# Swapping residues in a nanobody against a DUF1330 protein from Sphingobium, trial by trial

The target is a DUF1330 domain-containing protein from unclassified Sphingobium: MTIYIVSAMDKHDERLYAEYEADAHATFAGHDDIEILAISDHVRAIEGEPPGQRMVLIRAADEAAFDRWYHSPAYQAAKAKRLAASHARFTVMLD

The binder is a 115-residue nanobody, and its starting sequence is: QVQLVESGGGLVQAGGSLRLSCAASGFTSDIDMMAWYRQAPGKEREWVAAIIISVGLTKYADSVKGRFTISRDNAKNTVYLQMNSLKPEDTAVYYCYVLQKRQYWGQGTQVTVSA

In silico complex, binder last:
């Protein structure tokens, strides 16, 4: 069952975030069942408040596909840079 | 219409060099990242190198570090992969990747390194 992951965050270290971004995209190799559908640093609220400065939308073939990628040692190492470079607002699954 | 066109692949002897190019067109805003991936027959696609456009950061897979160089033509949305000291294990289809609001993949260019 296809699922979607939505993340929102505020970056405060652009250089370190860029290192995360490069490392994270390297981890998509071998995970053809994960796809970035949208990313933006220019989040505009239509209603309510913007949830963060940056948002990312990912599609996964199913929860198992997401879990394999997310909990991989390579992605977890990359994630440490993201958490050091930004204030995470949320990461949620829409299943 | 978004288009990625790879070129520069071919047959080369071990120890040789090739330069791959990827021309990106049809993009209406700034590109976030450009990268190269490769896939050998019967293997999973692997990441090779990336450049983050906003800061000029380059990163390489350990298997190619010191031999391959990713670069960009600032006047064009074109990324290059200079491949030196090629080995038979570098034989693969090389794919251009662009991240700009979403991900885009090229159709690939074959690189074959003979012993």

Both chains are numbered sequentially from their first residue, so the binder numbers won't match standard antibody schemes.

The site on the target is a helix running roughly from R15 to F28, the strand E35 to I39 beside it, the loop between them, and R54 and K81 nearby. It mixes small greasy spots (A18, A22, A26), larger ones (I36, I39) and a good deal of acid (E19, E21, D23, E35). In the starting model, the binder's CDR2 lay along the helix, its CDR3 ran beside the strand, and M33 and Y97 met the target's H25.

Structures and binding effects here are all computed, not measured, and would need experiments to confirm them. Each trial was compared with the best design so far, which I'll call the baseline.

## 1. D32S/R102L

D32, in CDR1, sat close to the target's E21, two negative charges facing each other. R102, in CDR3, only grazed I36 and L37. With D32S/R102L in place, the binder's engagement with the target was predicted to be badly impaired, so the baseline stayed. S32 and L102 each made only slight contact, and nearby L99 and Q103 lost their packing on I36 and E35. Removing the D32–E21 clash evidently didn't pay for itself, perhaps because both swaps also gave up a charge at a charged site.

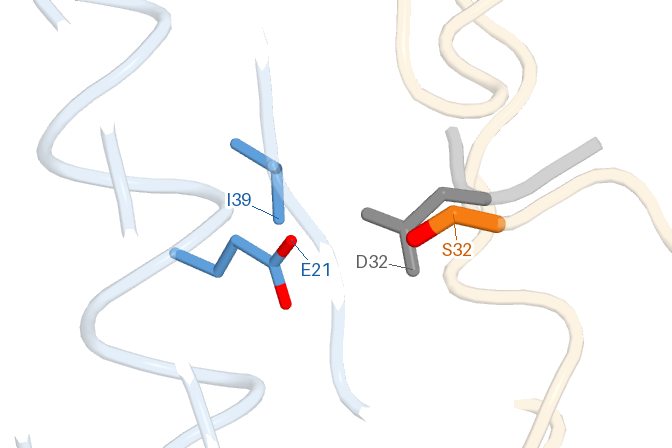
Close-up of D32S near the target's E21 and I39, with the old side chain in gray, the new one in orange and the target in blue. The close-ups each come from a single predicted structure, whose polar contacts are dashed; some don't hold up in repeat predictions, and the text doesn't count them.

## 2. L57M/L99M

L57, in CDR2, rested on A18 and E19. L99, in CDR3, filled the space by H25, I36 and I39. Predicted affinity for the target after L57M/L99M: reduced, and neither swap was kept. M99 touched the same three residues and M57 even reached R15, while I52 lost its contact with E21. The contacts explain little here; methionine's floppier chain may simply cost more to hold in place than leucine's.

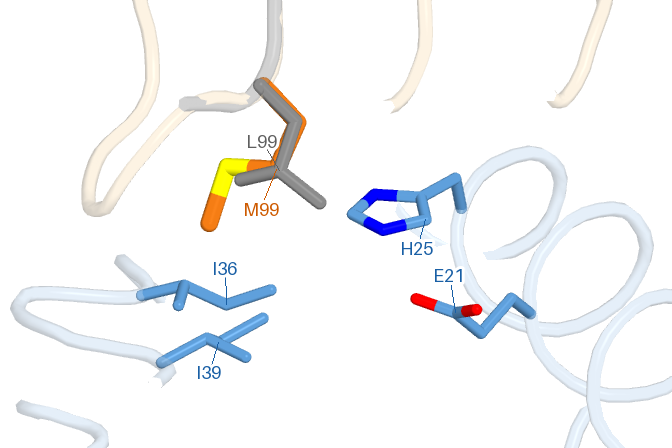
Close-up of L99M with the target's E21, H25, I36 and I39.

## 3. V55I/R102I

V55, in CDR2, held R15 through a hydrogen bond from its own backbone, not its side chain. R102 was still only grazing the strand. The V55I/R102I variant, set against the baseline, was predicted to be a much weaker binder of the target, and it was dropped. The model gave no trustworthy placement for it, so there are no new contacts to read. One possibility is that the bulkier I55 disturbed the loop that presents that backbone bond.

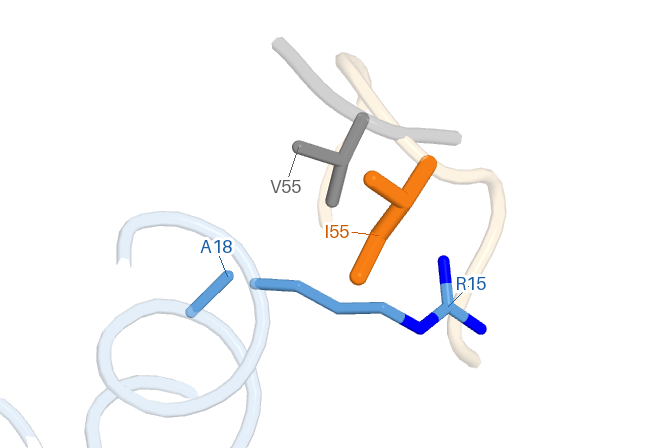
Close-up of V55I beside the target's R15 and A18.

## 4. M33L/I52V

M33, in CDR1, lay against H25. I52, in CDR2, covered A18, E21 and A22. Now, when it came to M33L/I52V, binding to the target was predicted to get better, and both swaps were carried into a new baseline. L33 touched E21 as well as H25, V52 kept A18 and A22 but let go of E21, and K59 gained a salt bridge with E19. Compact side chains may suit this closely packed helix face, though the two swaps weren't tested apart.

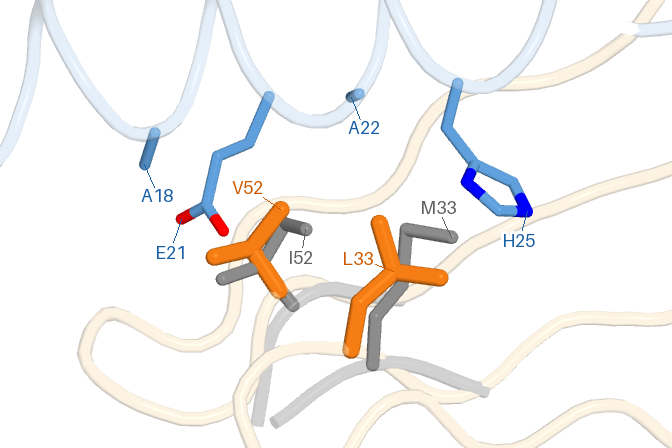
Close-up of I52V and M33L against the target's A18, E21, A22 and H25.

## 5. V52L/K59H

V52 now sat on A18 and A22. K59, also in CDR2, made salt bridges with E19 and D23 and lay over A22, despite having the target's K81 close by. If the binder took on V52L/K59H, its engagement with the target was predicted to be severely impaired, so the baseline held. No reliable pose came out. Histidine is mostly uncharged at neutral pH, so weaker pairing with E19 and D23 is a reasonable suspect, but L52 could share the blame.

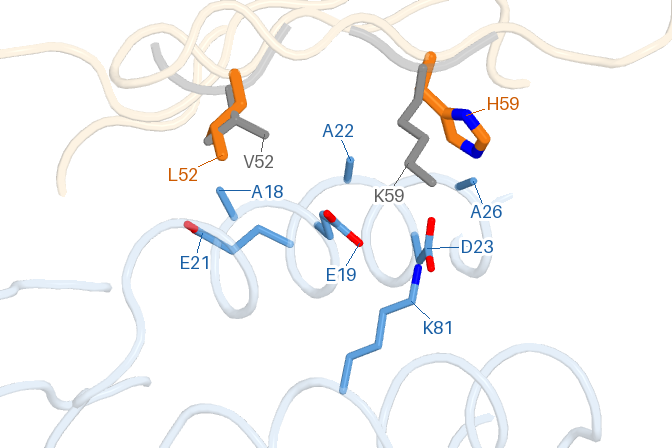
Close-up of K59H and V52L around the target's A18, E19, E21, A22, D23, A26 and K81.

## 6. D32N/L33G/R102D

In this baseline the binder's D32 had a salt bridge with R54 as well as its awkward closeness to E21. L33 covered E21 and H25, and R102 brushed I36, L37 and I39. Predicted affinity after D32N/L33G/R102D: greatly reduced, and all three swaps were discarded. The pose couldn't be trusted. Chemically, the trio removed the charge that paired with R54, stripped a greasy side chain down to nothing, and put a negative charge near E35; any of these could hurt.

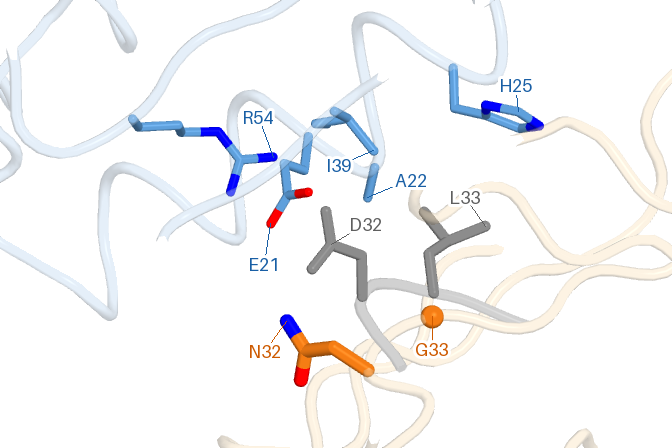
Close-up of D32N and L33G, laid onto the earlier design's pose, with the target's E21, A22, H25, I39 and R54.

## 7. L33F/Q103H

L33 still bridged E21 and H25. Q103, in CDR3, lay along E35, and its side chain hydrogen-bonded to the backbone of I36. The L33F/Q103H variant, set against the baseline, was predicted to be a far weaker binder of the target, and the baseline didn't change. F33 swapped its E21 contact for A22, H103 kept E35 but lost the bond to I36, and the salt bridges D32–R54 and K59–E19 disappeared. The larger ring at 33 may have pushed neighboring contacts out of register.

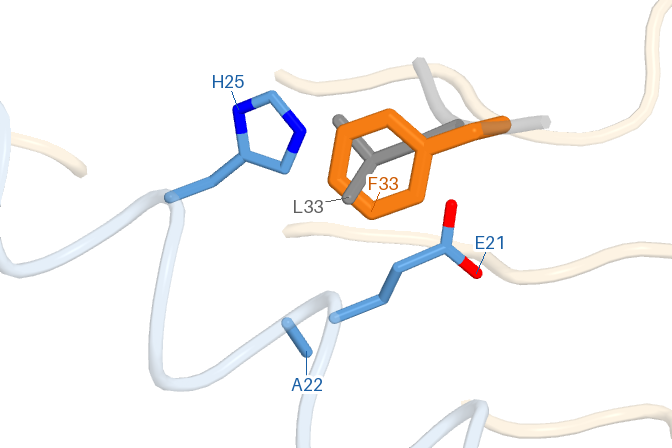
Close-up of L33F with the target's E21, A22 and H25.

## 8. V52T/K101R

V52 covered A18 and A22. K101, in CDR3, paired with I39 backbone to backbone. Now, when it came to V52T/K101R, binding to the target was predicted to get worse, so neither swap was carried on. T52 kept A18 but lost A22, while V55's bond to R15 and K59's bridge to E19 also went. R101 kept the backbone pairing. Threonine's polar hydroxyl probably fits poorly against two alanines.

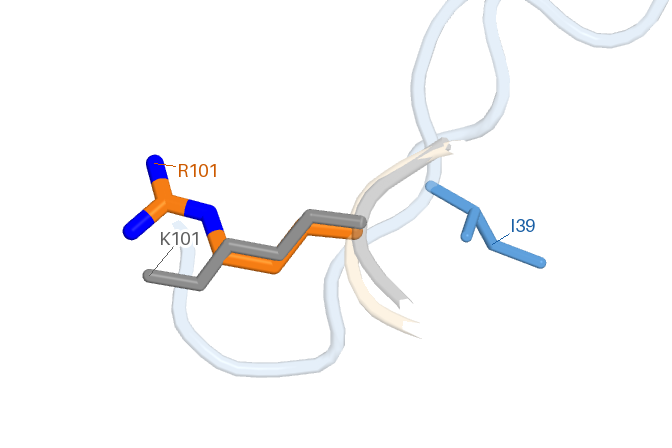
Close-up of K101R beside the target's I39.

## 9. D30P/K101R/Q103M

D30, in CDR1, had no lasting contact with the target. K101 had its backbone pairing with I39, and Q103 had E35 plus the side-chain bond to I36's backbone. If the binder took on D30P/K101R/Q103M, its engagement with the target was predicted to be about preserved, and the baseline was left alone. P30 touched nothing and R101 paired as before. M103 lost the hydrogen bond but lay against F28, E35 and I36, so greasy contact may have roughly made up for the lost polar one.

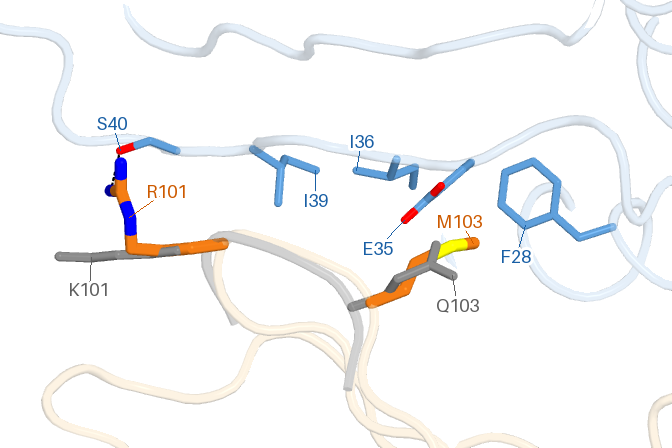
Close-up of Q103M and K101R with the target's F28, E35, I36, I39 and S40.

## 10. T28S/K101R

T28, in CDR1, made no lasting contact with the target, and K101 again met I39 only through its backbone. Predicted affinity after T28S/K101R: improved, and both swaps joined the baseline. The listed contacts didn't change at either position. They don't explain the gain, although an added arginine near an acidic site is at least chemically sensible.

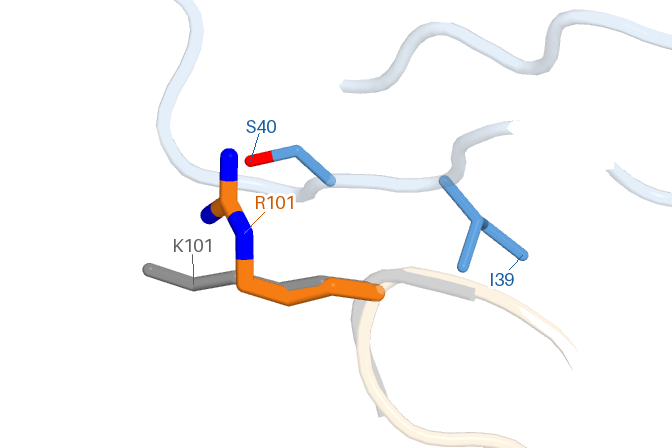
Close-up of K101R with the target's I39 and S40.

## 11. L99F/Q103E

L99 now rested on I36 and I39, and Q103 kept E35 and its bond to the I36 backbone. The L99F/Q103E variant, set against the baseline, was predicted to be a much weaker binder of the target, and it went no further. No dependable pose was produced. E103 would place a negative charge beside the target's own E35, a likely source of repulsion, while F99 may have been too big for its spot.

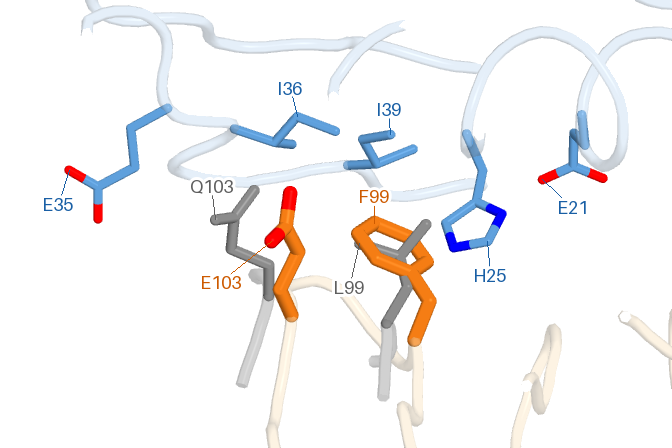
Close-up of L99F and Q103E near the target's E21, H25, E35, I36 and I39.

## 12. S29Y/D30P/Q103M

S29 and D30, neighbors in CDR1, had no steady partner on the target. Q103 was placed as before. Now, when it came to S29Y/D30P/Q103M, binding to the target was predicted to get worse, and the baseline stood. Y29 and P30 found nothing to hold, and M103 reached F28, E35 and I36 just as it had in trial 9. The contacts don't single out a culprit; an exposed tyrosine with no partner offers little in return.

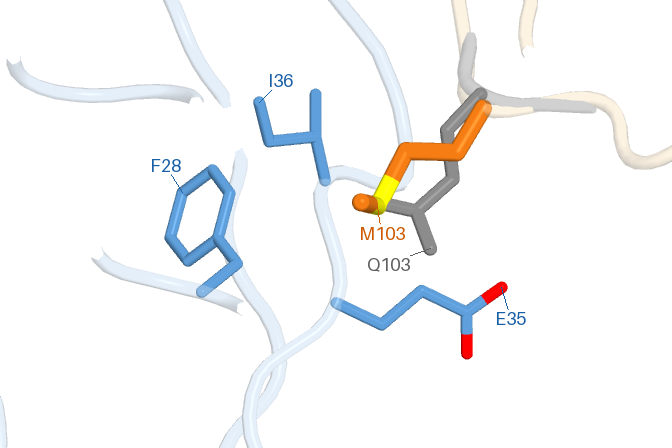
Close-up of Q103M with the target's F28, E35 and I36.

## 13. K59R/L99N

K59 bridged E19 and D23 and lay over A22, with K81 nearby. L99 covered I36 and I39. If the binder took on K59R/L99N, its engagement with the target was predicted to be heavily impaired, so both swaps were left behind. The pose was unreliable. R59 keeps the positive charge, so the plainer suspect is N99, a polar group set against two isoleucines, but the pair can't be separated.

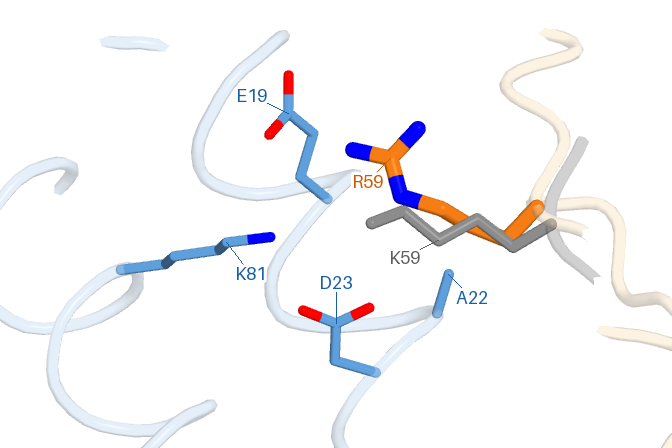
Close-up of K59R with the target's E19, A22, D23 and K81.

## 14. V55N/R102K

V55's backbone held R15, and in this baseline R102 had a salt bridge with E35. Predicted affinity after V55N/R102K: greatly reduced, and the baseline remained. Again the model couldn't settle on a pose. K102 keeps the charge, so charge loss can't be the explanation; N55 may have altered the loop, but that is a guess.

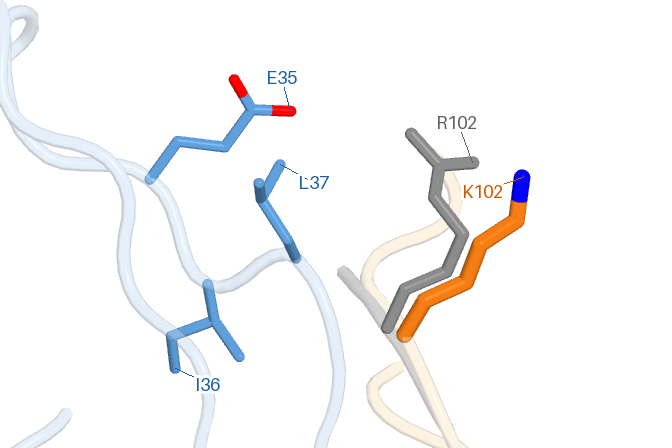
Close-up of R102K with the target's E35, I36 and L37.

## 15. L57Y/L99V

L57 touched R15, A18 and E19, and L99 sat on I36 and I39. The L57Y/L99V variant, set against the baseline, was predicted to be a weaker binder of the target, and it wasn't adopted. Y57 traded R15 for A22, and V99 was left with a faint touch on I39. Y37 gained contacts with H25 and A29, but L33 lost E21 and K59 lost its bridge to E19. The shorter V99 probably left space by the isoleucines unfilled.

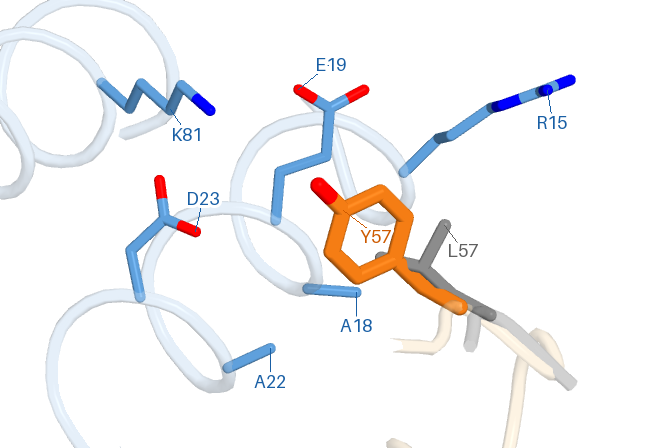
Close-up of L57Y with the target's R15, A18, E19, A22, D23 and K81.

## 16. D30N/D32E/I53N

D30 and I53, the latter in CDR2, had no steady contact with the target. The binder's D32 had its salt bridge with R54 and its uneasy closeness to E21. Now, when it came to D30N/D32E/I53N, binding to the target was predicted to get better, and all three swaps were taken up. E32 kept the bridge to R54 and also lay against E21, while N30 and N53 still touched nothing. The longer acid keeps its charge and gains reach, which may have helped, but its partners could have contributed.

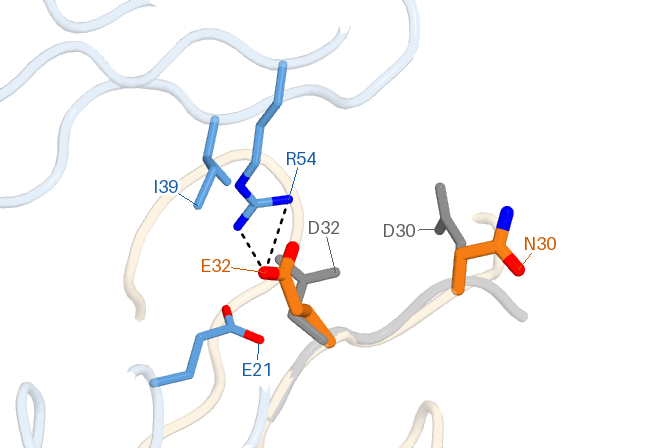
Close-up of D32E and D30N with the target's E21, I39 and R54.

## The best design, and what this target wants

The last trial's variant was the best overall, predicted to bind far better than the start. It carries T28S, D30N, D32E, M33L, I52V, I53N and K101R: QVQLVESGGGLVQAGGSLRLSCAASGFSSNIELMAWYRQAPGKEREWVAAIVNSVGLTKYADSVKGRFTISRDNAKNTVYLQMNSLKPEDTAVYYCYVLQRRQYWGQGTQVTVSA

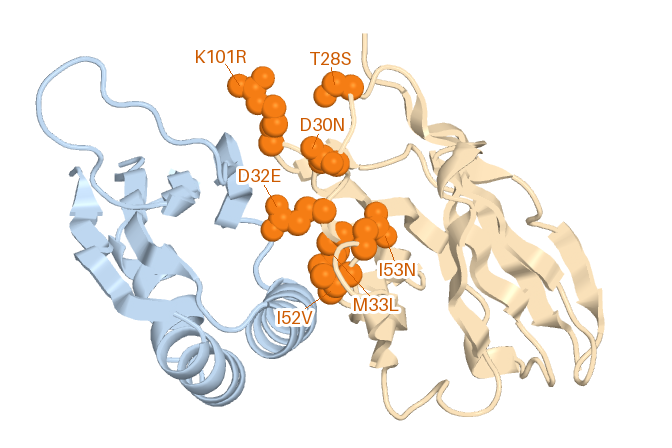
The whole final complex, with the target in pale blue, the binder in pale orange and the side chains that differ from the start as orange spheres.

On the helix, the predictions favor compact, greasy side chains. Position 52 did best as valine; the variants with leucine or threonine there fared worse. Leucine was favored at 33, where the variants carrying glycine or phenylalanine fell far behind. Leucine at 57 was never bettered by methionine or tyrosine. K59 answers the acids E19 and D23, and the histidine and arginine variants both lost heavily, though always alongside another swap.

Next to R54, position 32 seems to want an acid. Serine and asparagine came with large predicted losses, and glutamate with a gain, despite E21 sitting close by.

Along the strand, keep leucine at 99 against I36 and I39: methionine, valine, phenylalanine and asparagine all came with losses. Keep Q103 too, for E35 and the I36 backbone. Methionine there was tolerated once and part of a loss once, while histidine and glutamate accompanied large losses. Arginine at 102 can pair with E35, and every variant that replaced it did much worse. Arginine at 101 looks acceptable, and possibly helpful.

Leave V55 alone, since its backbone reaches R15 and both replacements came with large losses. Above all, the predictions advise against extra bulk at 33, polar groups against the isoleucines, and new negative charge near E35. Most swaps were tested in company, so treat each of these as a lean, not a proof.